The target is a rhodanese-like domain-containing protein from Flavobacteriaceae, and the sequence used here may be just one domain of it.

Target sequence: MTIASGSIWHSFLEQDANPEVLYVKSENEPEGTTRFGALSIPLHNTKSFKRTIENLDKQKHYYVYSKSGKSGAIACQNMEDAGFVETINLNGGIANF

The site takes in strand residues near the N-terminus (Thr2 to Ala4) and further along the chain (His61, Tyr63, Glu86, Ile88), bordered by loops and by helices bearing Phe12, Gln15 and Glu80. The binder is an antibody Fv, numbered sequentially along each chain. Residues marked heavy-chain or light-chain are the antibody's, as are all mutated positions, and their contact partners are the target's.

Starting antibody: VH: QVQLVQSGAEVKKPGSSVKVSCKASGGSISSYTISWVRQAPGQGLEWMGWISLSLEMLNYAQKFQGRVIITADESSNTAYMELNSLKSEDTAVYYCAKDLNGSGPKSPGSLTIDLDIWGQGTMVTVSS VL: DIVLTQTPLSLPVSLGDQASISCRSSQSLLNSNGNDLLHWYLQKPGQSPKLLIYKASNRASGVPDRFSGSGSGTDFTLKISRVEAEDLGVYFCSQSFSLSKITFGAGTKLELK

Co-folded model of the target and the binder:
Amino acid sequence: MTIASGSIWHSFLEQDANPEVLYVKSENEPEGTTRFGALSIPLHNTKSFKRTIENLDKQKHYYVYSKSGKSGAIACQNMEDAGFVETINLNGGIANF
Amino acid sequence: QVQLVQSGAEVKKPGSSVKVSCKASGGSISSYTISWVRQAPGQGLEWMGWISLSLEMLNYAQKFQGRVIITADESSNTAYMELNSLKSEDTAVYYCAKDLNGSGPKSPGSLTIDLDIWGQGTMVTVSS
Amino acid sequence: DIVLTQTPLSLPVSLGDQASISCRSSQSLLNSNGNDLLHWYLQKPGQSPKLLIYKASNRASGVPDRFSGSGSGTDFTLKISRVEAEDLGVYFCSQSFSLSKITFGAGTKLELK
């Protein structure tokens, strides 16, 4: 998986012609406002996660963030296993916005 | 003219780790994306990951995630690849290589990873 | 994963022959910037790989003009107009369309009959 700093992650997202944004959350996170038009995906529910990514366009470039970056890293790895062409994880999570 | 010079051959036991160095000359390591590629005896090329200091970006191939650590040190002009929990299947020549284009503000679509200059390779043998 | 299939795997030639090597991708390598992210390398016996062609058709610095690359999308070809002894070795195609899933073809060995 590709990992980027907050400034690079933002810059690449803004310049990307084919982007999509994912917010990956744990089971205990409250429902809240996502940023950048993100699709919110729970990682703790493997069935729901697999169903959600199955229906996504695997040719888009996915900019992934999470609270600490750890859930995002796991999600990116699973998406790469499923044939997604590009995933970019925000290093350190929301704090590095 | 840019050159990449790698550390010497190593013989390792299963379960140990190896750290291969890749020193740049004729250019700054921070100007390039440095990639790591390995080749088992009689086999093809296998991607391991890359690093760009100027882009603050890091990549690990899925197969090696959790076992590989790729770093670079601008002050010594050297990139490193460390592979942990070695197995006999990890016996290979390990190459570092730089991309053709330098660093700068880019999108993912502008990073081409066309490996311009390659190091001489480092043979790592894992045997009991 | 993006699979690159090279044909032939072995290509016996005489010096002076024209040679042609194919690389087929399981999906399009044409990005949104209009670039085909497919590259060709030559590995001579006992040496590191060397970049020949980048972005399908651009010769790398110092590569003789007898080498040419063509194709787009899923089908790519490397041609050598007149094979010389220094051209013998293994040719690999590689794709960088996915920065996290860079792959190589299995290689084509160019060798004397």

Every structure and outcome here reflects a computer model's reading of the interface rather than an experiment. Each design is built on and compared with the template, meaning the best design so far. The first template is the starting antibody, which the model cannot place on the target with confidence.

Light-chain Ser98→Arg, in CDR-L3, weakens predicted affinity. A small hydroxyl gives way to a long, positively charged side chain, but neither version docks reliably, so no contact explains the loss.

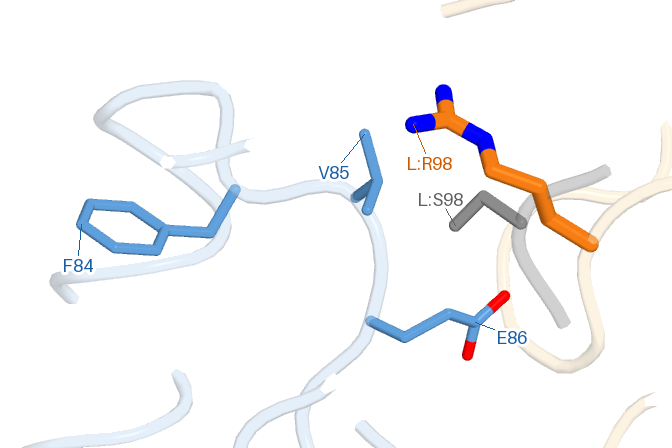
Light-chain Ser98→Arg near target Phe84, Val85 and Glu86, with the old side chain gray, the new one orange and target residues blue. These views use one predicted model apiece and draw its polar contacts as dashes; the text counts only contacts that most of the models share.

Applied to the template, heavy-chain Leu58→Trp in CDR-H2 disfavors modelled binding. Tryptophan offers more surface for packing, yet the antibody still has no dependable pose in which to use it.

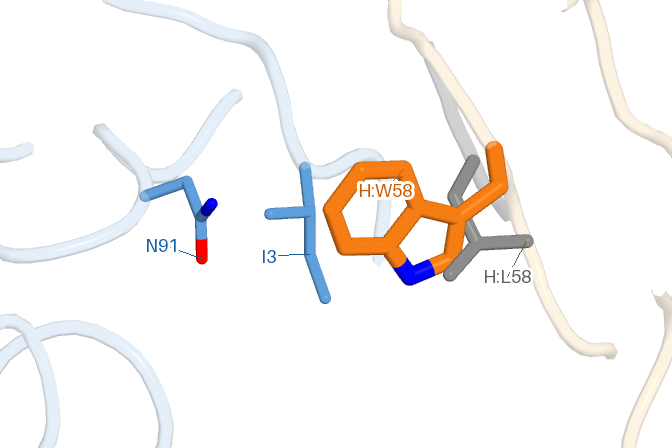
Heavy-chain Leu58→Trp near target Ile3 and Asn91.

Heavy-chain Asn59→Lys and Ser107→Lys, together with light-chain Ser100→Thr, loosen the predicted hold on the target. These changes span CDR-H2, CDR-H3 and CDR-L3 and add positive charge. Placement stays uncertain, and their effects cannot be separated.

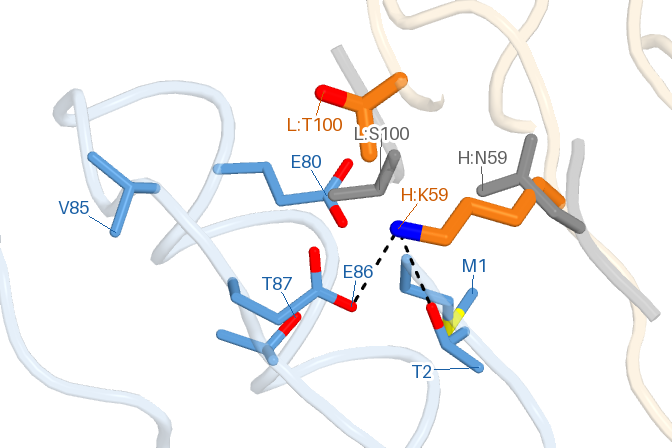
Light-chain Ser100→Thr and heavy-chain Asn59→Lys near target Met1, Thr2, Glu80 and Glu86.

The heavy-chain Pro108→Ile variant, altered in CDR-H3, is predicted to bind far better. A confident pose emerges, with the isoleucine packed against target Phe12, His61 and Ile88. Its branched hydrocarbon probably fills this largely nonpolar patch, and removing the proline ring may also let the loop adjust. This design becomes the template.

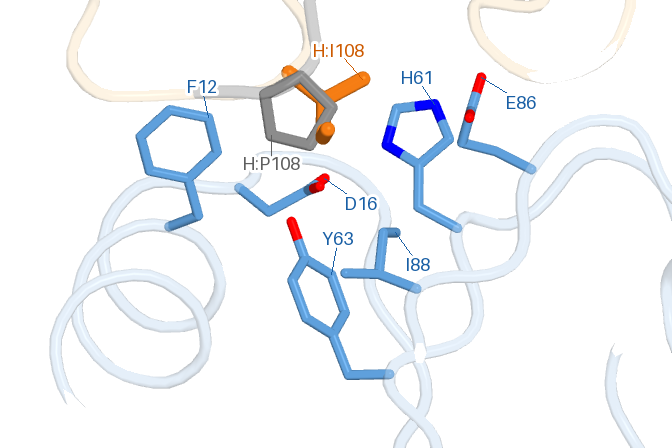
Heavy-chain Pro108→Ile among target Phe12, His61, Tyr63 and Ile88.

Predicted affinity for the light-chain Ser32→Ile variant stays about the same. In CDR-L1, serine only grazes target Ala17, whereas isoleucine rests against it. Covering so small a side chain apparently adds little, and the template keeps its serine.

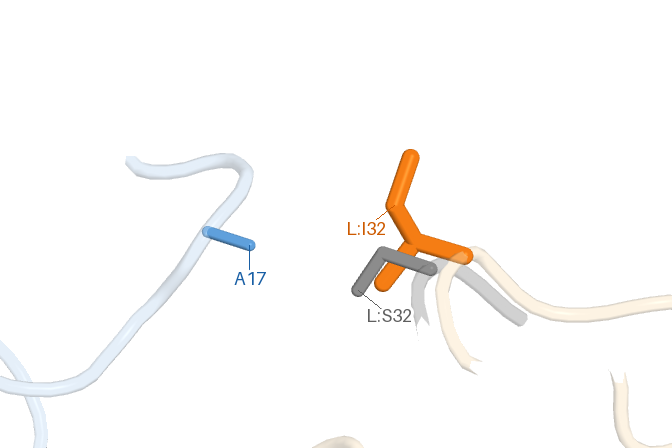
Light-chain Ser32→Ile beside target Ala17.

The modelled interaction benefits from heavy-chain Glu56→Thr and Leu58→Trp combined with light-chain Leu29→Val. In CDR-H2, threonine retains glutamate's hydrogen bonds to target Ser5, including the one between backbones, though it packs less. Tryptophan preserves leucine's backbone bond to Ile3 and adds packing on Ile3 and Asn91. Position 29, in CDR-L1, makes no lasting contact either way.

Elsewhere, heavy-chain Asn59 now packs against Thr2 and light-chain Ser100 hydrogen-bonds to Glu80, while heavy-chain Tyr60 loses a backbone bond to Met1. This comparison cannot assign the gain to one mutation, but it shows that a substitution unhelpful in one background can belong to an improvement in another. All three enter the template.

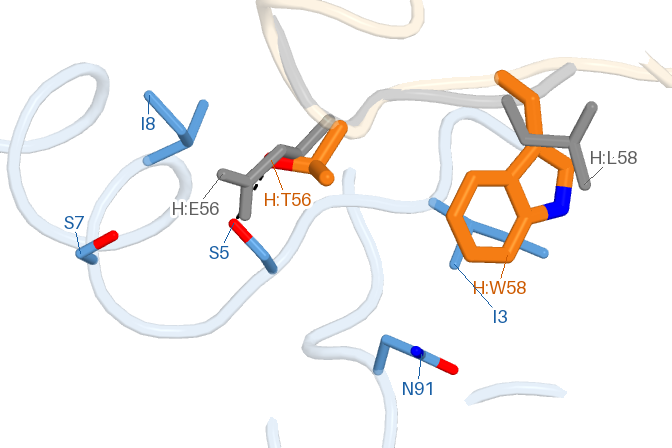
Heavy-chain Glu56→Thr and Leu58→Trp near target Ile3, Ser5 and Asn91.

Heavy-chain Ser107→Ile sharply weakens predicted affinity. Both side chains lie against target Gln15, so the contacts do not account for the drop. A bulkier, branched residue may constrain CDR-H3 just beside heavy-chain Ile108.

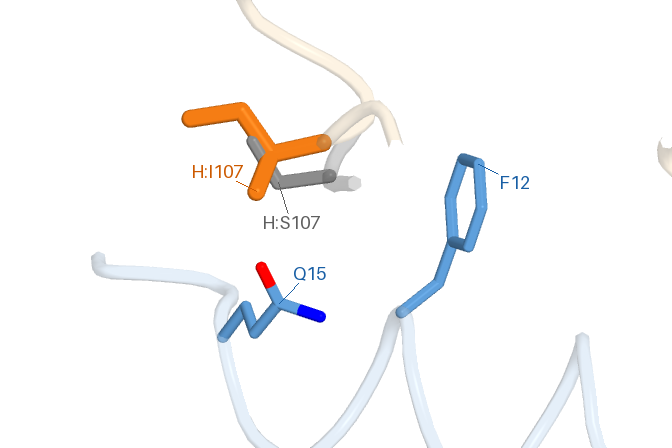
Heavy-chain Ser107→Ile near target Phe12 and Gln15.

In the model, light-chain Ser100→Ala disfavors binding. Removing the hydroxyl removes the hydrogen bond to target Glu80, and alanine merely brushes Thr2, Glu80 and Glu86. The heavy-chain Tyr60 bond to Met1 returns without making up the loss. This acidic corner seems to suit a small hydrogen-bond donor.

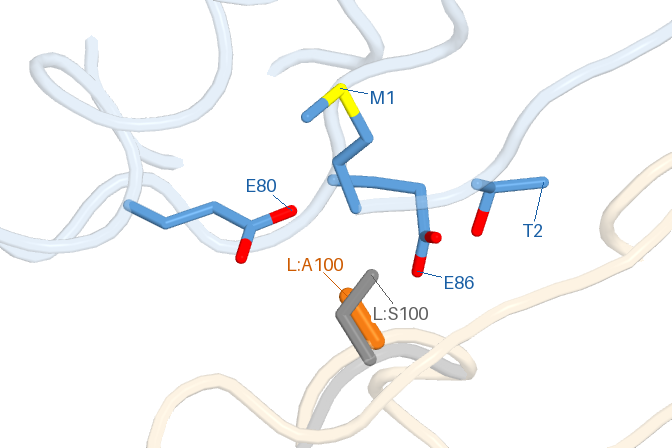
Light-chain Ser100→Ala near target Thr2, Glu80 and Glu86.

Heavy-chain Lys106→Phe and Ser107→Gln with light-chain Ser100→Asn leave the predicted hold much looser, and the pose becomes unreliable. In the template, the lysine only skims target Ser11, Phe12 and Gln15, while the serines engage Gln15 and Glu80, respectively. Enlarging both serines may crowd the interface, though no single cause is isolated.

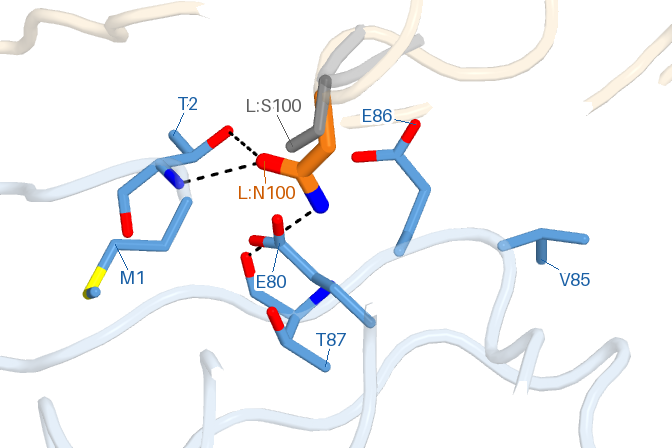
Light-chain Ser100→Asn near target Met1, Glu80 and Glu86.

The heavy-chain Trp58→Met variant is expected to bind far worse. Methionine keeps both the backbone bond and the packing with target Ile3 but no longer reaches Asn91, and heavy-chain Tyr60 regains its bond to Met1. A thin, flexible chain is probably a poor substitute for a broad, rigid ring.

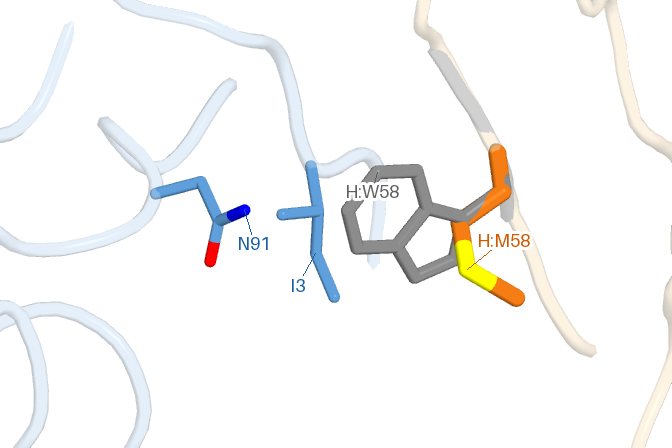
Heavy-chain Trp58→Met beside target Ile3 and Asn91.

Predicted affinity goes down with heavy-chain Trp58→Leu. The backbone bond to target Ile3 survives and the heavy-chain Tyr60 bond to Met1 reappears, but packing on Ile3 and Asn91 is lost. Because this reverses just one of the three mutations adopted together, it shows that tryptophan helps in this background. The contacts do not explain why leucine costs less than methionine.

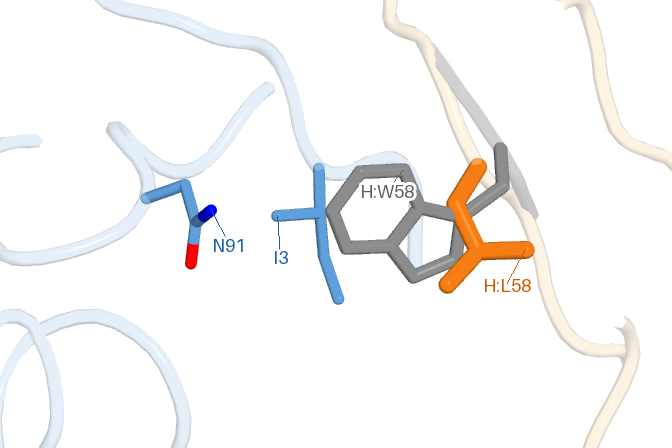
Heavy-chain Trp58→Leu beside target Ile3 and Asn91.

The computed interaction suffers greatly with heavy-chain Ile108→Ser. Isoleucine nestles among target Phe12, His61, Glu86 and Ile88, whereas with serine the model no longer settles on a pose. A small polar group presumably leaves this patch unfilled.

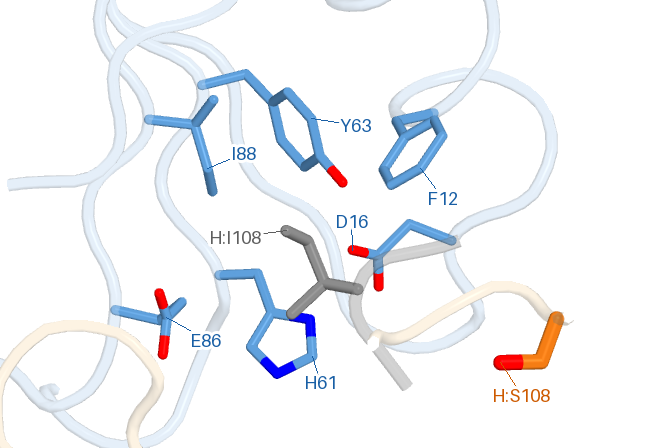
Heavy-chain Ile108→Ser, laid onto the template's pose, among target Phe12, His61, Glu86 and Ile88.

Heavy-chain Ile108→Phe greatly weakens predicted affinity. The ring still packs against target Phe12, Glu86 and Ile88, but trades His61 for Thr2 and Tyr63, and light-chain Ser100 gains a hydrogen bond to Glu86. Extra contacts need not mean a better fit: this position seems to depend on shape as well as hydrophobicity.

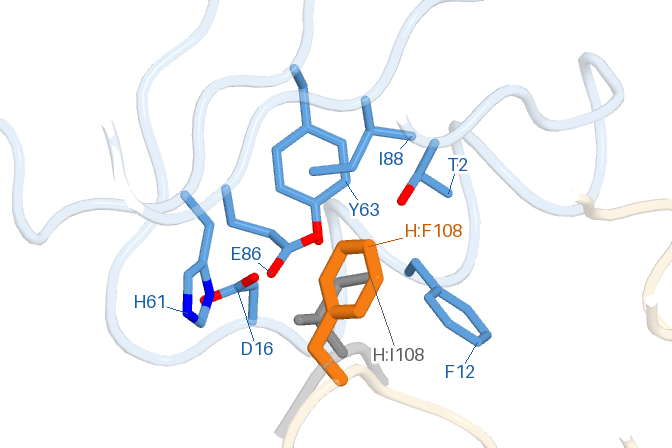
Heavy-chain Ile108→Phe among target Thr2, Phe12, His61, Tyr63 and Ile88.

Applied together, heavy-chain Asn59→Tyr and Ser107→Asn and light-chain Phe97→Asn strongly disfavor modelled binding, leaving no trustworthy pose. In the template, the asparagine hydrogen-bonds to and packs on target Thr2, the serine meets Gln15, and the CDR-L3 phenylalanine covers Val85. Disturbing any of these could contribute.

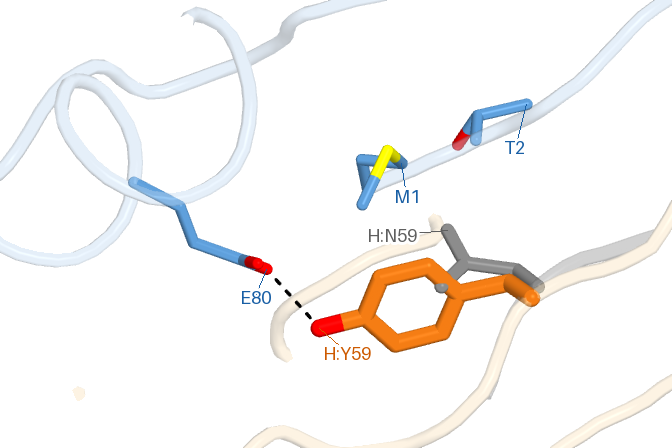
Heavy-chain Asn59→Tyr near target Met1, Thr2 and Glu80.

Heavy-chain Thr56→Tyr loosens the predicted hold. The backbone bond to target Ser5 remains, but the additional hydrogen bond made by threonine, and earlier by glutamate, disappears. Tyrosine's hydroxyl, at the far end of a rigid ring, is probably out of position to replace it.

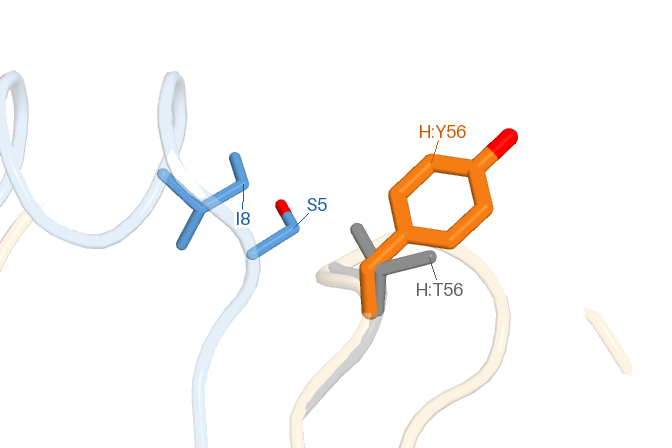
Heavy-chain Thr56→Tyr near target Ser5 and Ile8.

The variant combining heavy-chain Lys106→Met and Ile108→Tyr with light-chain Ser100→Val is predicted to bind far worse, and its placement is uncertain. It alters a marginal lysine, replaces the isoleucine packed on target Phe12 and Ile88, and removes the hydroxyl bonded to Glu80. The latter two changes resemble unfavorable single mutations, although the blame cannot be divided here.

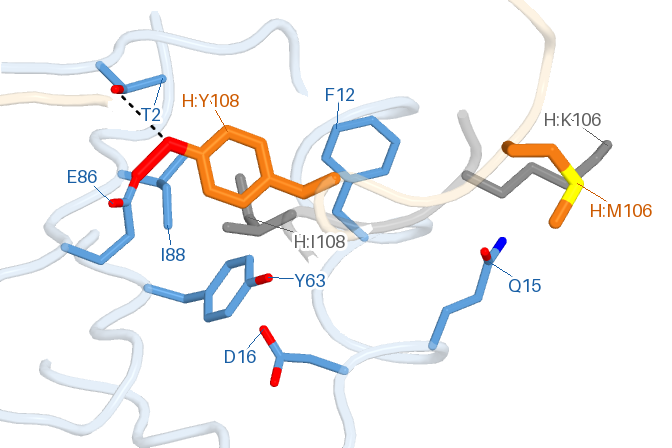
Heavy-chain Ile108→Tyr and Lys106→Met near target Phe12, Gln15, Tyr63 and Ile88.

Predicted affinity goes up with heavy-chain Leu55→Phe, in CDR-H2. Leucine packs against target Phe12, yet phenylalanine has no consistent target contact. Instead, heavy-chain Leu53 gains packing on Ile8, Met57 on Thr2 and Pro105 on Phe12, while Ser107 leaves Gln15. The benefit thus appears indirect, perhaps arising from a reseating of the loops. The mutation is kept.

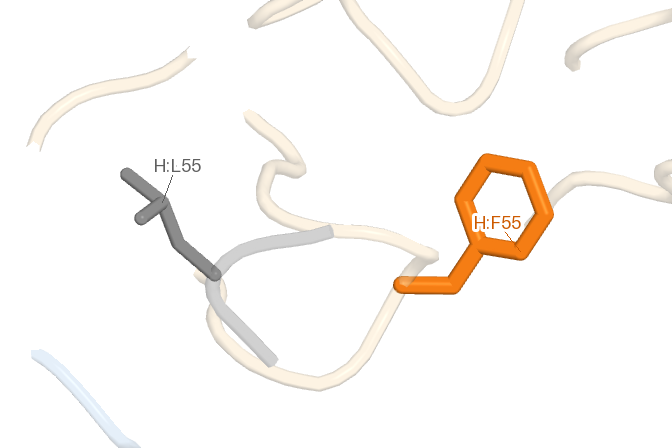
Heavy-chain Leu55→Phe, with the earlier antibody laid onto the new pose and no target residue close enough to be drawn.

This design is the best overall, with a confident interface and far better predicted binding than the start. It carries heavy-chain Leu55→Phe, Glu56→Thr, Leu58→Trp and Pro108→Ile, plus light-chain Leu29→Val.

Final antibody: VH: QVQLVQSGAEVKKPGSSVKVSCKASGGSISSYTISWVRQAPGQGLEWMGWISLSFTMWNYAQKFQGRVIITADESSNTAYMELNSLKSEDTAVYYCAKDLNGSGPKSIGSLTIDLDIWGQGTMVTVSS VL: DIVLTQTPLSLPVSLGDQASISCRSSQSVLNSNGNDLLHWYLQKPGQSPKLLIYKASNRASGVPDRFSGSGSGTDFTLKISRVEAEDLGVYFCSQSFSLSKITFGAGTKLELK

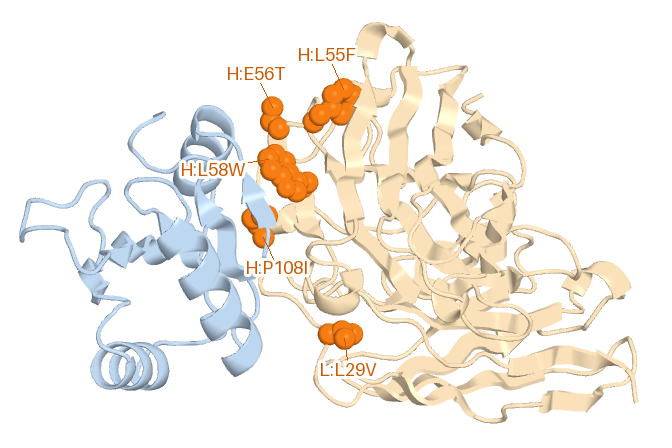
The final complex, with the target pale blue, the antibody pale orange and side chains that differ from the start as orange spheres.

Above all, the predictions favor a branched aliphatic side chain, isoleucine at heavy-chain 108, against target Phe12, His61, Glu86 and Ile88. Along the target's N-terminal stretch, they favor backbone hydrogen bonds from CDR-H2 to Ile3 and Ser5, with a broad tryptophan at heavy-chain 58 spanning Ile3 and Asn91. Phenylalanine at heavy-chain 55 seems to help indirectly, with heavy-chain Leu53, Met57 and Pro105 packing around Phe12. Threonine is preferred to tyrosine at heavy-chain 56, although only its backbone bond persists in the final model.

Beside Glu80, the predictions favor a small hydrogen-bond donor, serine at light-chain 100. Light-chain Phe97, Ser98, Leu99 and Lys101 complete the contacts with Glu80, Val85 and Glu86, and heavy-chain Asn59 bonds to Thr2, though these contacts are not tested individually. The changes to avoid, according to the model, are a small polar or aromatic residue at heavy-chain 108, a slimmer side chain at heavy-chain 58, added bulk at heavy-chain 107, and loss of the hydroxyl at light-chain 100.